# Remodeling a nanobody against thioredoxin

Target, thioredoxin: MSVTELTDATFDEQISGTEGVTVVDFWAPWCGPCRMVAPVIEELAAEYAGQVHFAKVNVDENQQVAGAFGIRSIPTIGFFKDGEPIGSVVGAYPKEALQQVIEQVRTGEADAA

Starting nanobody, numbered sequentially along the chain: QVQLVESGGGLVQAGGSLTLSCVASGRTSSINAMGWFRQAPGKEREFVAAILRVGDLTNYADSVKGRFTISRDDAKNTVYLQMNSLKPEETAVYYCAASRLLWNDDNAEYYDYWGQGTQVTVSS

All structures and binding outcomes here were predicted by computation, and none was measured.

## Round 1: L57M

The replacement L57M, in the binder's CDR2, left computed binding about the same. Leucine lay against target V89 and Y93, and methionine also reached A97, L98 and V101. The wider contact brought no clear advantage, so the starting design remained the template, the best design so far and the basis for the next round.

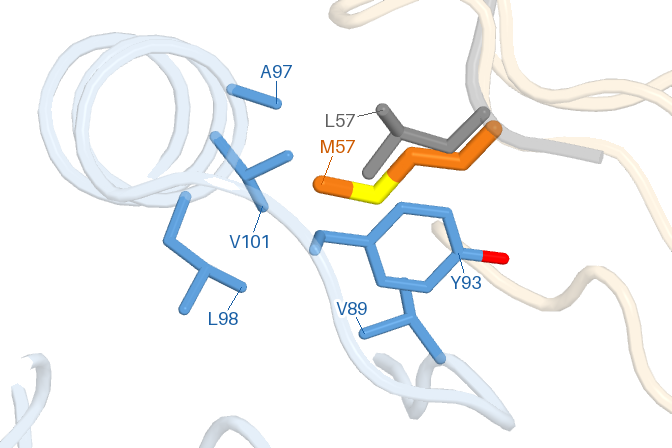
L57M near target V89, Y93, A97, L98 and V101, with the old side chain gray, the new one orange and target residues blue. Here and below, any dashes link polar atoms that lie close in one sampled model; the description keeps to bonds found in a majority of the models.

## Round 2: L52V and N104I

Together, L52V and N104I ranked lower than the template. Both original residues touched target V89, and N104, in CDR3, hydrogen-bonded to target Y93 and the V90 backbone. Isoleucine cannot form side-chain hydrogen bonds, but the variant had no reliable binding geometry, so the cause remained uncertain.

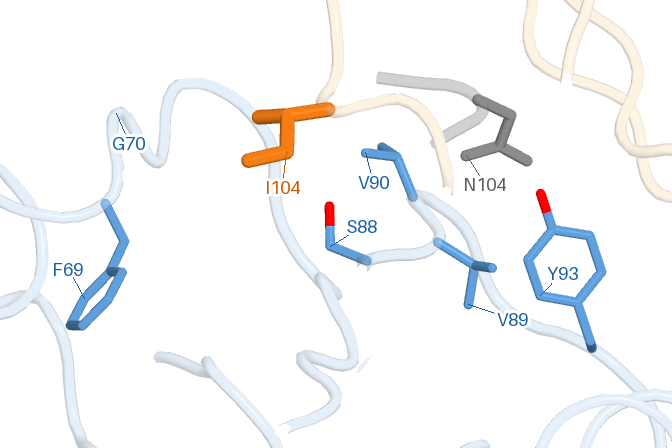
N104I laid onto the earlier design's pose, near target S88, V89, V90 and Y93.

## Round 3: T58I and D105T

Computed binding went down with T58I and D105T. In the template, the T58 backbone hydrogen-bonded to target Y93, while D105 bonded to target S88 and rested on V90. The new complex was too uncertain to show which replacement did the harm.

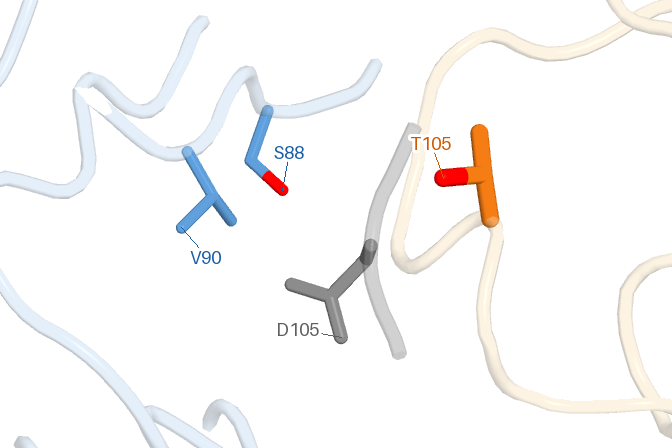
D105T beside target S88 and V90.

## Round 4: N59F

N59F was predicted to be damaging. The small, polar asparagine had sat against target V90. A phenyl ring might seem a good partner for valine, but the variant could not be placed reliably, suggesting that this position did not simply reward hydrophobic bulk.

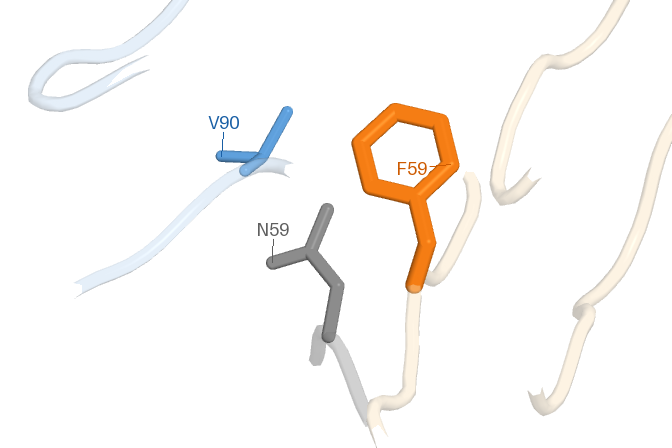
N59F beside target V90.

## Round 5: N59Y

N59Y also ranked lower. Tyrosine offered a polar hydroxyl, yet no dependable arrangement replaced the asparagine's contact with target V90. The large ring shared with phenylalanine was a plausible liability.

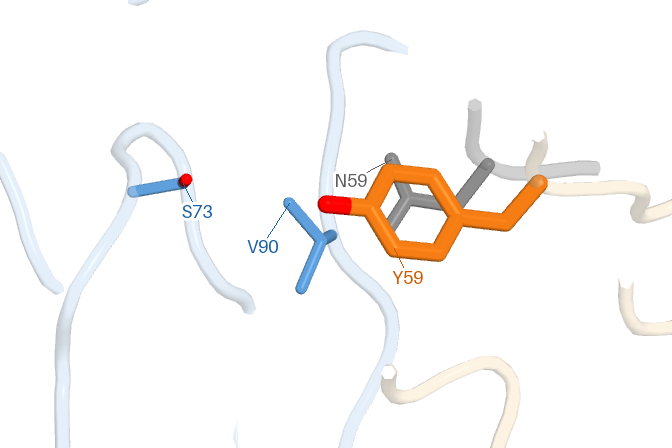
N59Y near target S73 and V90.

## Round 6: T58I, L102I and D105W

Combining T58I, L102I and D105W was computed to be unfavorable. Binder L102 had paired backbone to backbone with target S88, alongside the hydrogen bonds from T58 to target Y93 and from D105 to target S88. Altered branching or tryptophan's bulk may have disturbed this network, although the model was too doubtful to tell.

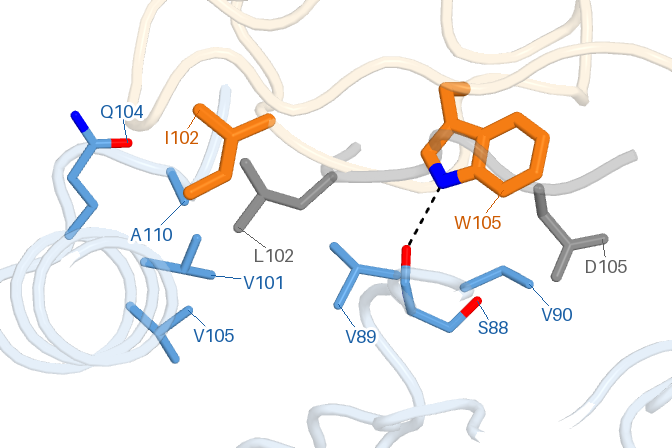
L102I and D105W near target S88, V89, V90 and V101.

## Round 7: N104L

With N104L, computed binding went up. Asparagine had hydrogen-bonded to target Y93 and the V90 backbone. Leucine instead nestled against V89 and Y93, while its backbone bonded to that of target S88. Elsewhere, binder L57 gained contact with target A97 and binder L102 with target Q104, while binder N59 loosened from V90.

Covering the valine and aromatic ring with a nonpolar side chain, together with the backbone pairing, apparently outweighed the losses. This variant became the template.

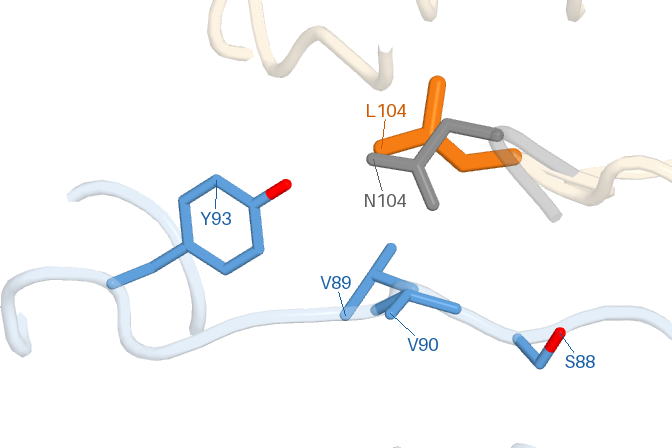
N104L against target S88, V89, V90 and Y93.

## Round 8: V54M

The V54M variant was expected to be a much weaker binder. Valine had fitted against Q100, V101 and Q104 on a target helix, whereas methionine yielded no trustworthy placement. A short side chain probably suited this close approach better.

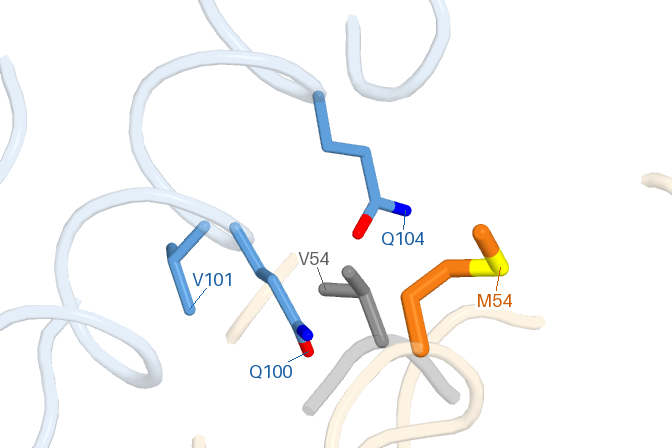
V54M beside target Q100, V101 and Q104.

## Round 9: N32L, R100F and W103F

The set N32L, R100F and W103F ranked lower. In CDR1, position 32 traded a hydrogen bond to target Q104 for contact with target A110. Binder R100 had touched target A113, while F100 only grazed A110. Binder W103 had spanned target I86, G87 and S88, but the smaller phenylalanine retained only G87. Any of these losses could have contributed.

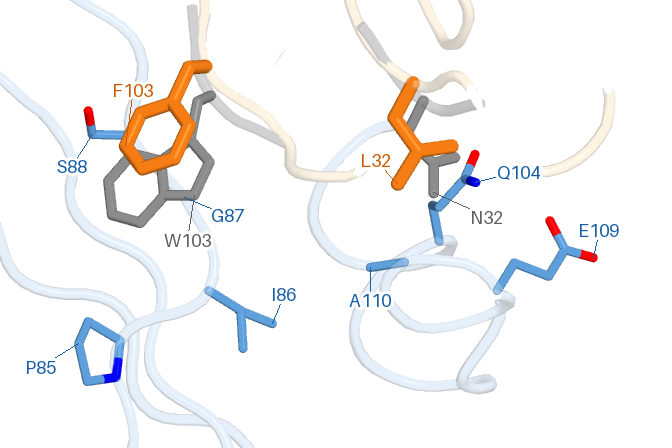
W103F and N32L near target I86, G87, S88, Q104 and A110.

## Round 10: L101G and Y110R

L101G with Y110R was predicted to be advantageous. Glycine gave up most of leucine's contact with target I86, D111 and A112. Arginine, however, hydrogen-bonded to the backbone of target F69, which tyrosine only brushed in the template, and binder W103 now reached F69 too.

Arginine's long hydrogen-bond-donating side chain suits an exposed carbonyl, and glycine may have let the loop settle differently. Their effects were not separated, and both entered the template.

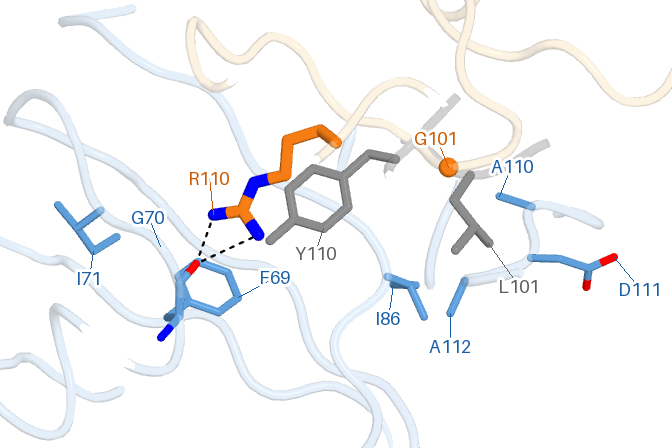
L101G and Y110R near target F69, I86, D111 and A112.

## Round 11: L104E

L104E lowered computed binding. Glutamate preserved the contacts with target V89 and Y93 and added a hydrogen bond to Y93. Other contacts shifted both ways: binder N32 gained a bond to target Q104, for example, while binder N107 lost one to target G70. The cost of partly burying a charge may have exceeded the gains.

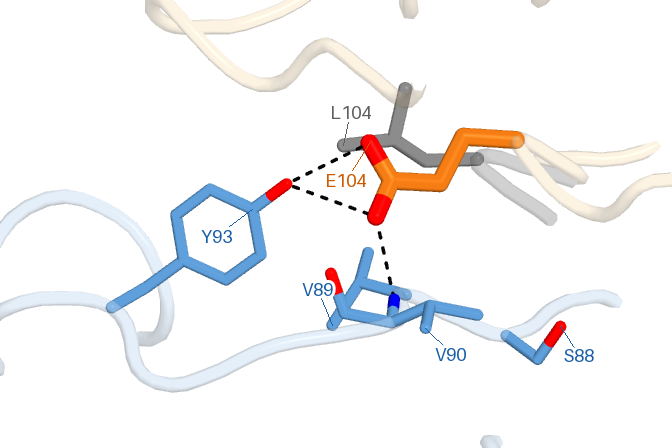
L104E against target S88, V89, V90 and Y93.

## Round 12: V54H, N59F and R110N

V54H, N59F and R110N were jointly computed to be unfavorable. Histidine kept valine's contact with target Q104 but not Q100, while F59 lay more fully against target V90. The short N110 lost arginine's bond to target F69, and binder W103 and N107 also lost contacts around target F69, G70 and R72. These losses plausibly outweighed new hydrogen bonds from binder N32 and D106.

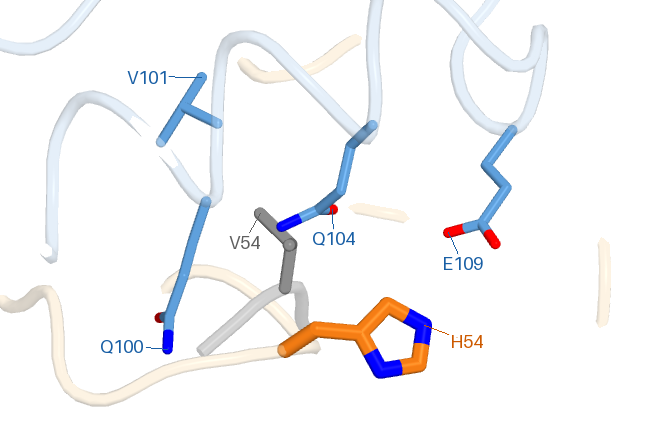
V54H near target Q100, V101, Q104 and E109.

## Round 13: L52F and L104I

The pair L52F and L104I ranked far lower. In the template, L52 lightly touched target V89 and V101, and L104 paired with the backbone of target S88 and V90. No convincing complex emerged. The ring may have crowded the interface, or isoleucine's branching near the backbone may have fitted poorly.

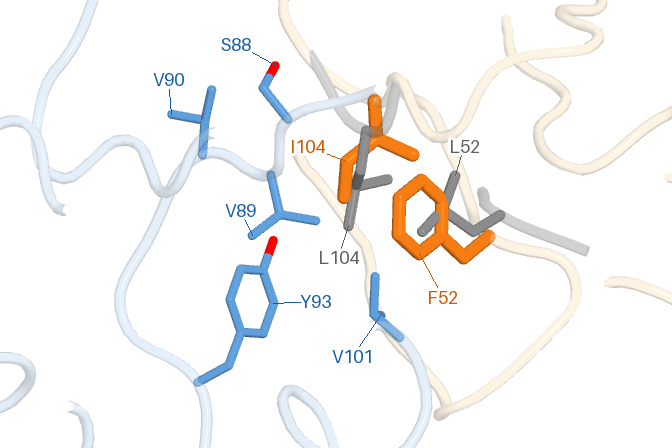
L104I and L52F near target S88, V89, V90, Y93 and V101.

## Round 14: L57M, L102P and N107D

L57M, L102P and N107D together were predicted to be tolerated. Methionine again spread across the target's hydrophobic patch around A97. Proline, which lacks a backbone NH, lost leucine's bond to target I86 but kept that to S88 and touched G87, V101 and V105. Aspartate lost asparagine's bond to target G70 and most contact with R72. Gains and losses seemed to cancel, and the template was unchanged.

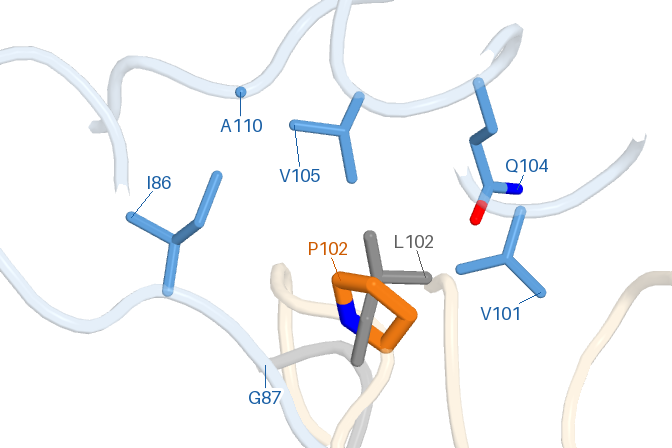
L102P near target I86, G87, V101 and V105.

## Round 15: D105S

D105S ranked about level with the template and was not carried forward. Serine only skimmed target S88 and V90, where aspartate had made a hydrogen bond and a close contact, respectively. Binder N59 regained its contact with V90, so either this compensated or the aspartate had contributed little.

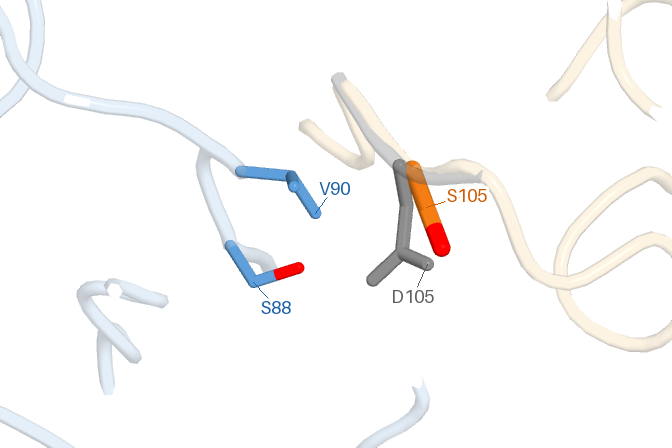
D105S beside target S88 and V90.

## Round 16: S99N, L104Q and D112E

With S99N, L104Q and D112E, computed binding went up sharply. Binder Q104 kept leucine's backbone pairing with target S88 and its contact with V89, while hydrogen-bonding to Y93 and the V90 backbone. Binder E112 reached target A113, whereas D112 had no stable partner, and neither residue at position 99 had one. Binder L52, G55 and L57 also gained contacts, although D105 lost its contact with target V90.

Glutamine offered bonds like those of glutamate without the charge, an attractive explanation that was not tested alone. All three replacements joined the template.

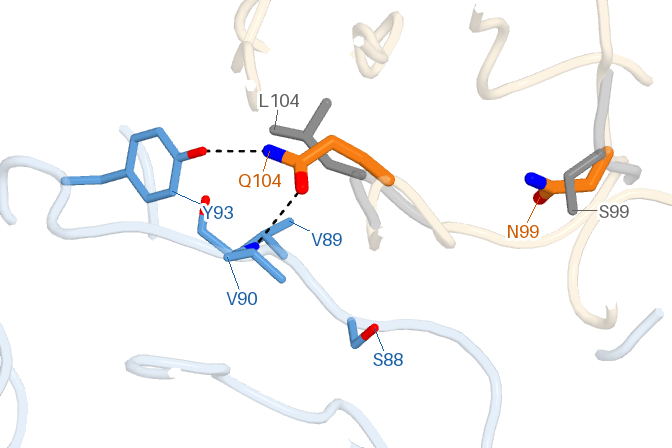
L104Q and S99N with target S88, V89, V90 and Y93.

## Round 17: L52K

L52K was predicted to be severely damaging. Leucine had rested against target V101, and the lysine variant could not be positioned with confidence. A long, charged side chain was probably a poor match for this nonpolar spot.

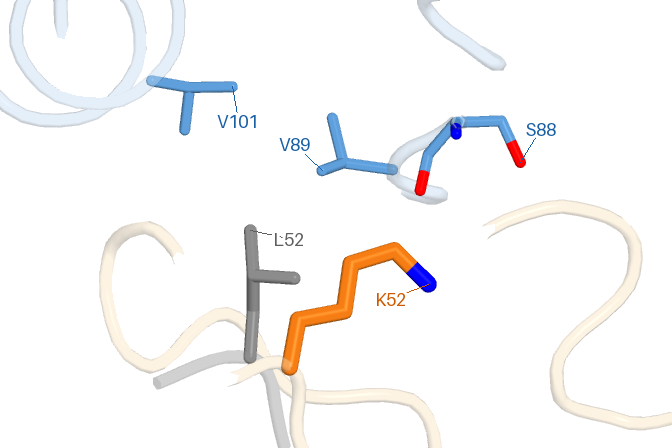
L52K near target S88, V89 and V101.

## The design with S99N, L101G, N104Q, Y110R and D112E

The round 16 template was the best overall, ranking far higher than the starting nanobody, with a confidently predicted interface.

Final sequence: QVQLVESGGGLVQAGGSLTLSCVASGRTSSINAMGWFRQAPGKEREFVAAILRVGDLTNYADSVKGRFTISRDDAKNTVYLQMNSLKPEETAVYYCAANRGLWQDDNAERYEYWGQGTQVTVSS

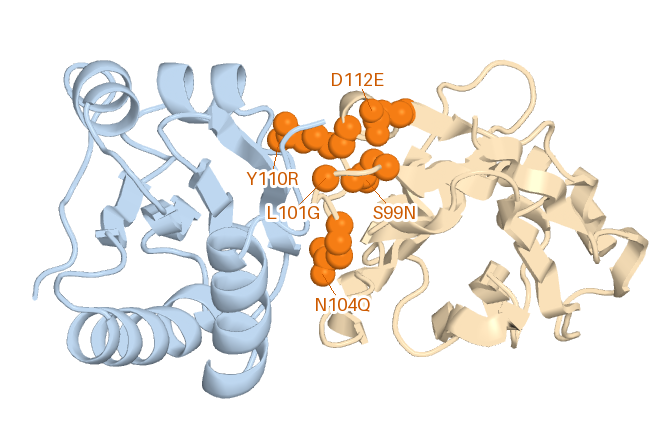
The final complex, with thioredoxin pale blue, the binder pale orange and side chains that differ from the start as orange spheres.

The predictions favored a CDR3 that paired with the target strand from I86 to V90 through the backbones of binder positions 102 and 104, with the broad ring of W103 between them. At binder position 104, leucine ranked above asparagine and glutamate, and neutral glutamine belonged to the best combination, with N99 and E112. Binder R110, reaching the target F69 backbone, was favored together with G101.

In CDR2, the predictions favored modest hydrophobic side chains, L52 and V54, against the target helix around V101. Binder position 57 accepted leucine or methionine, and position 105 in CDR3 accepted aspartate or serine. The computed results argued against lysine at binder position 52, a longer side chain at 54, aromatic rings at 59 and a negative charge at 104. Isoleucine at 104 was also suspect, although it was tested only alongside other replacements.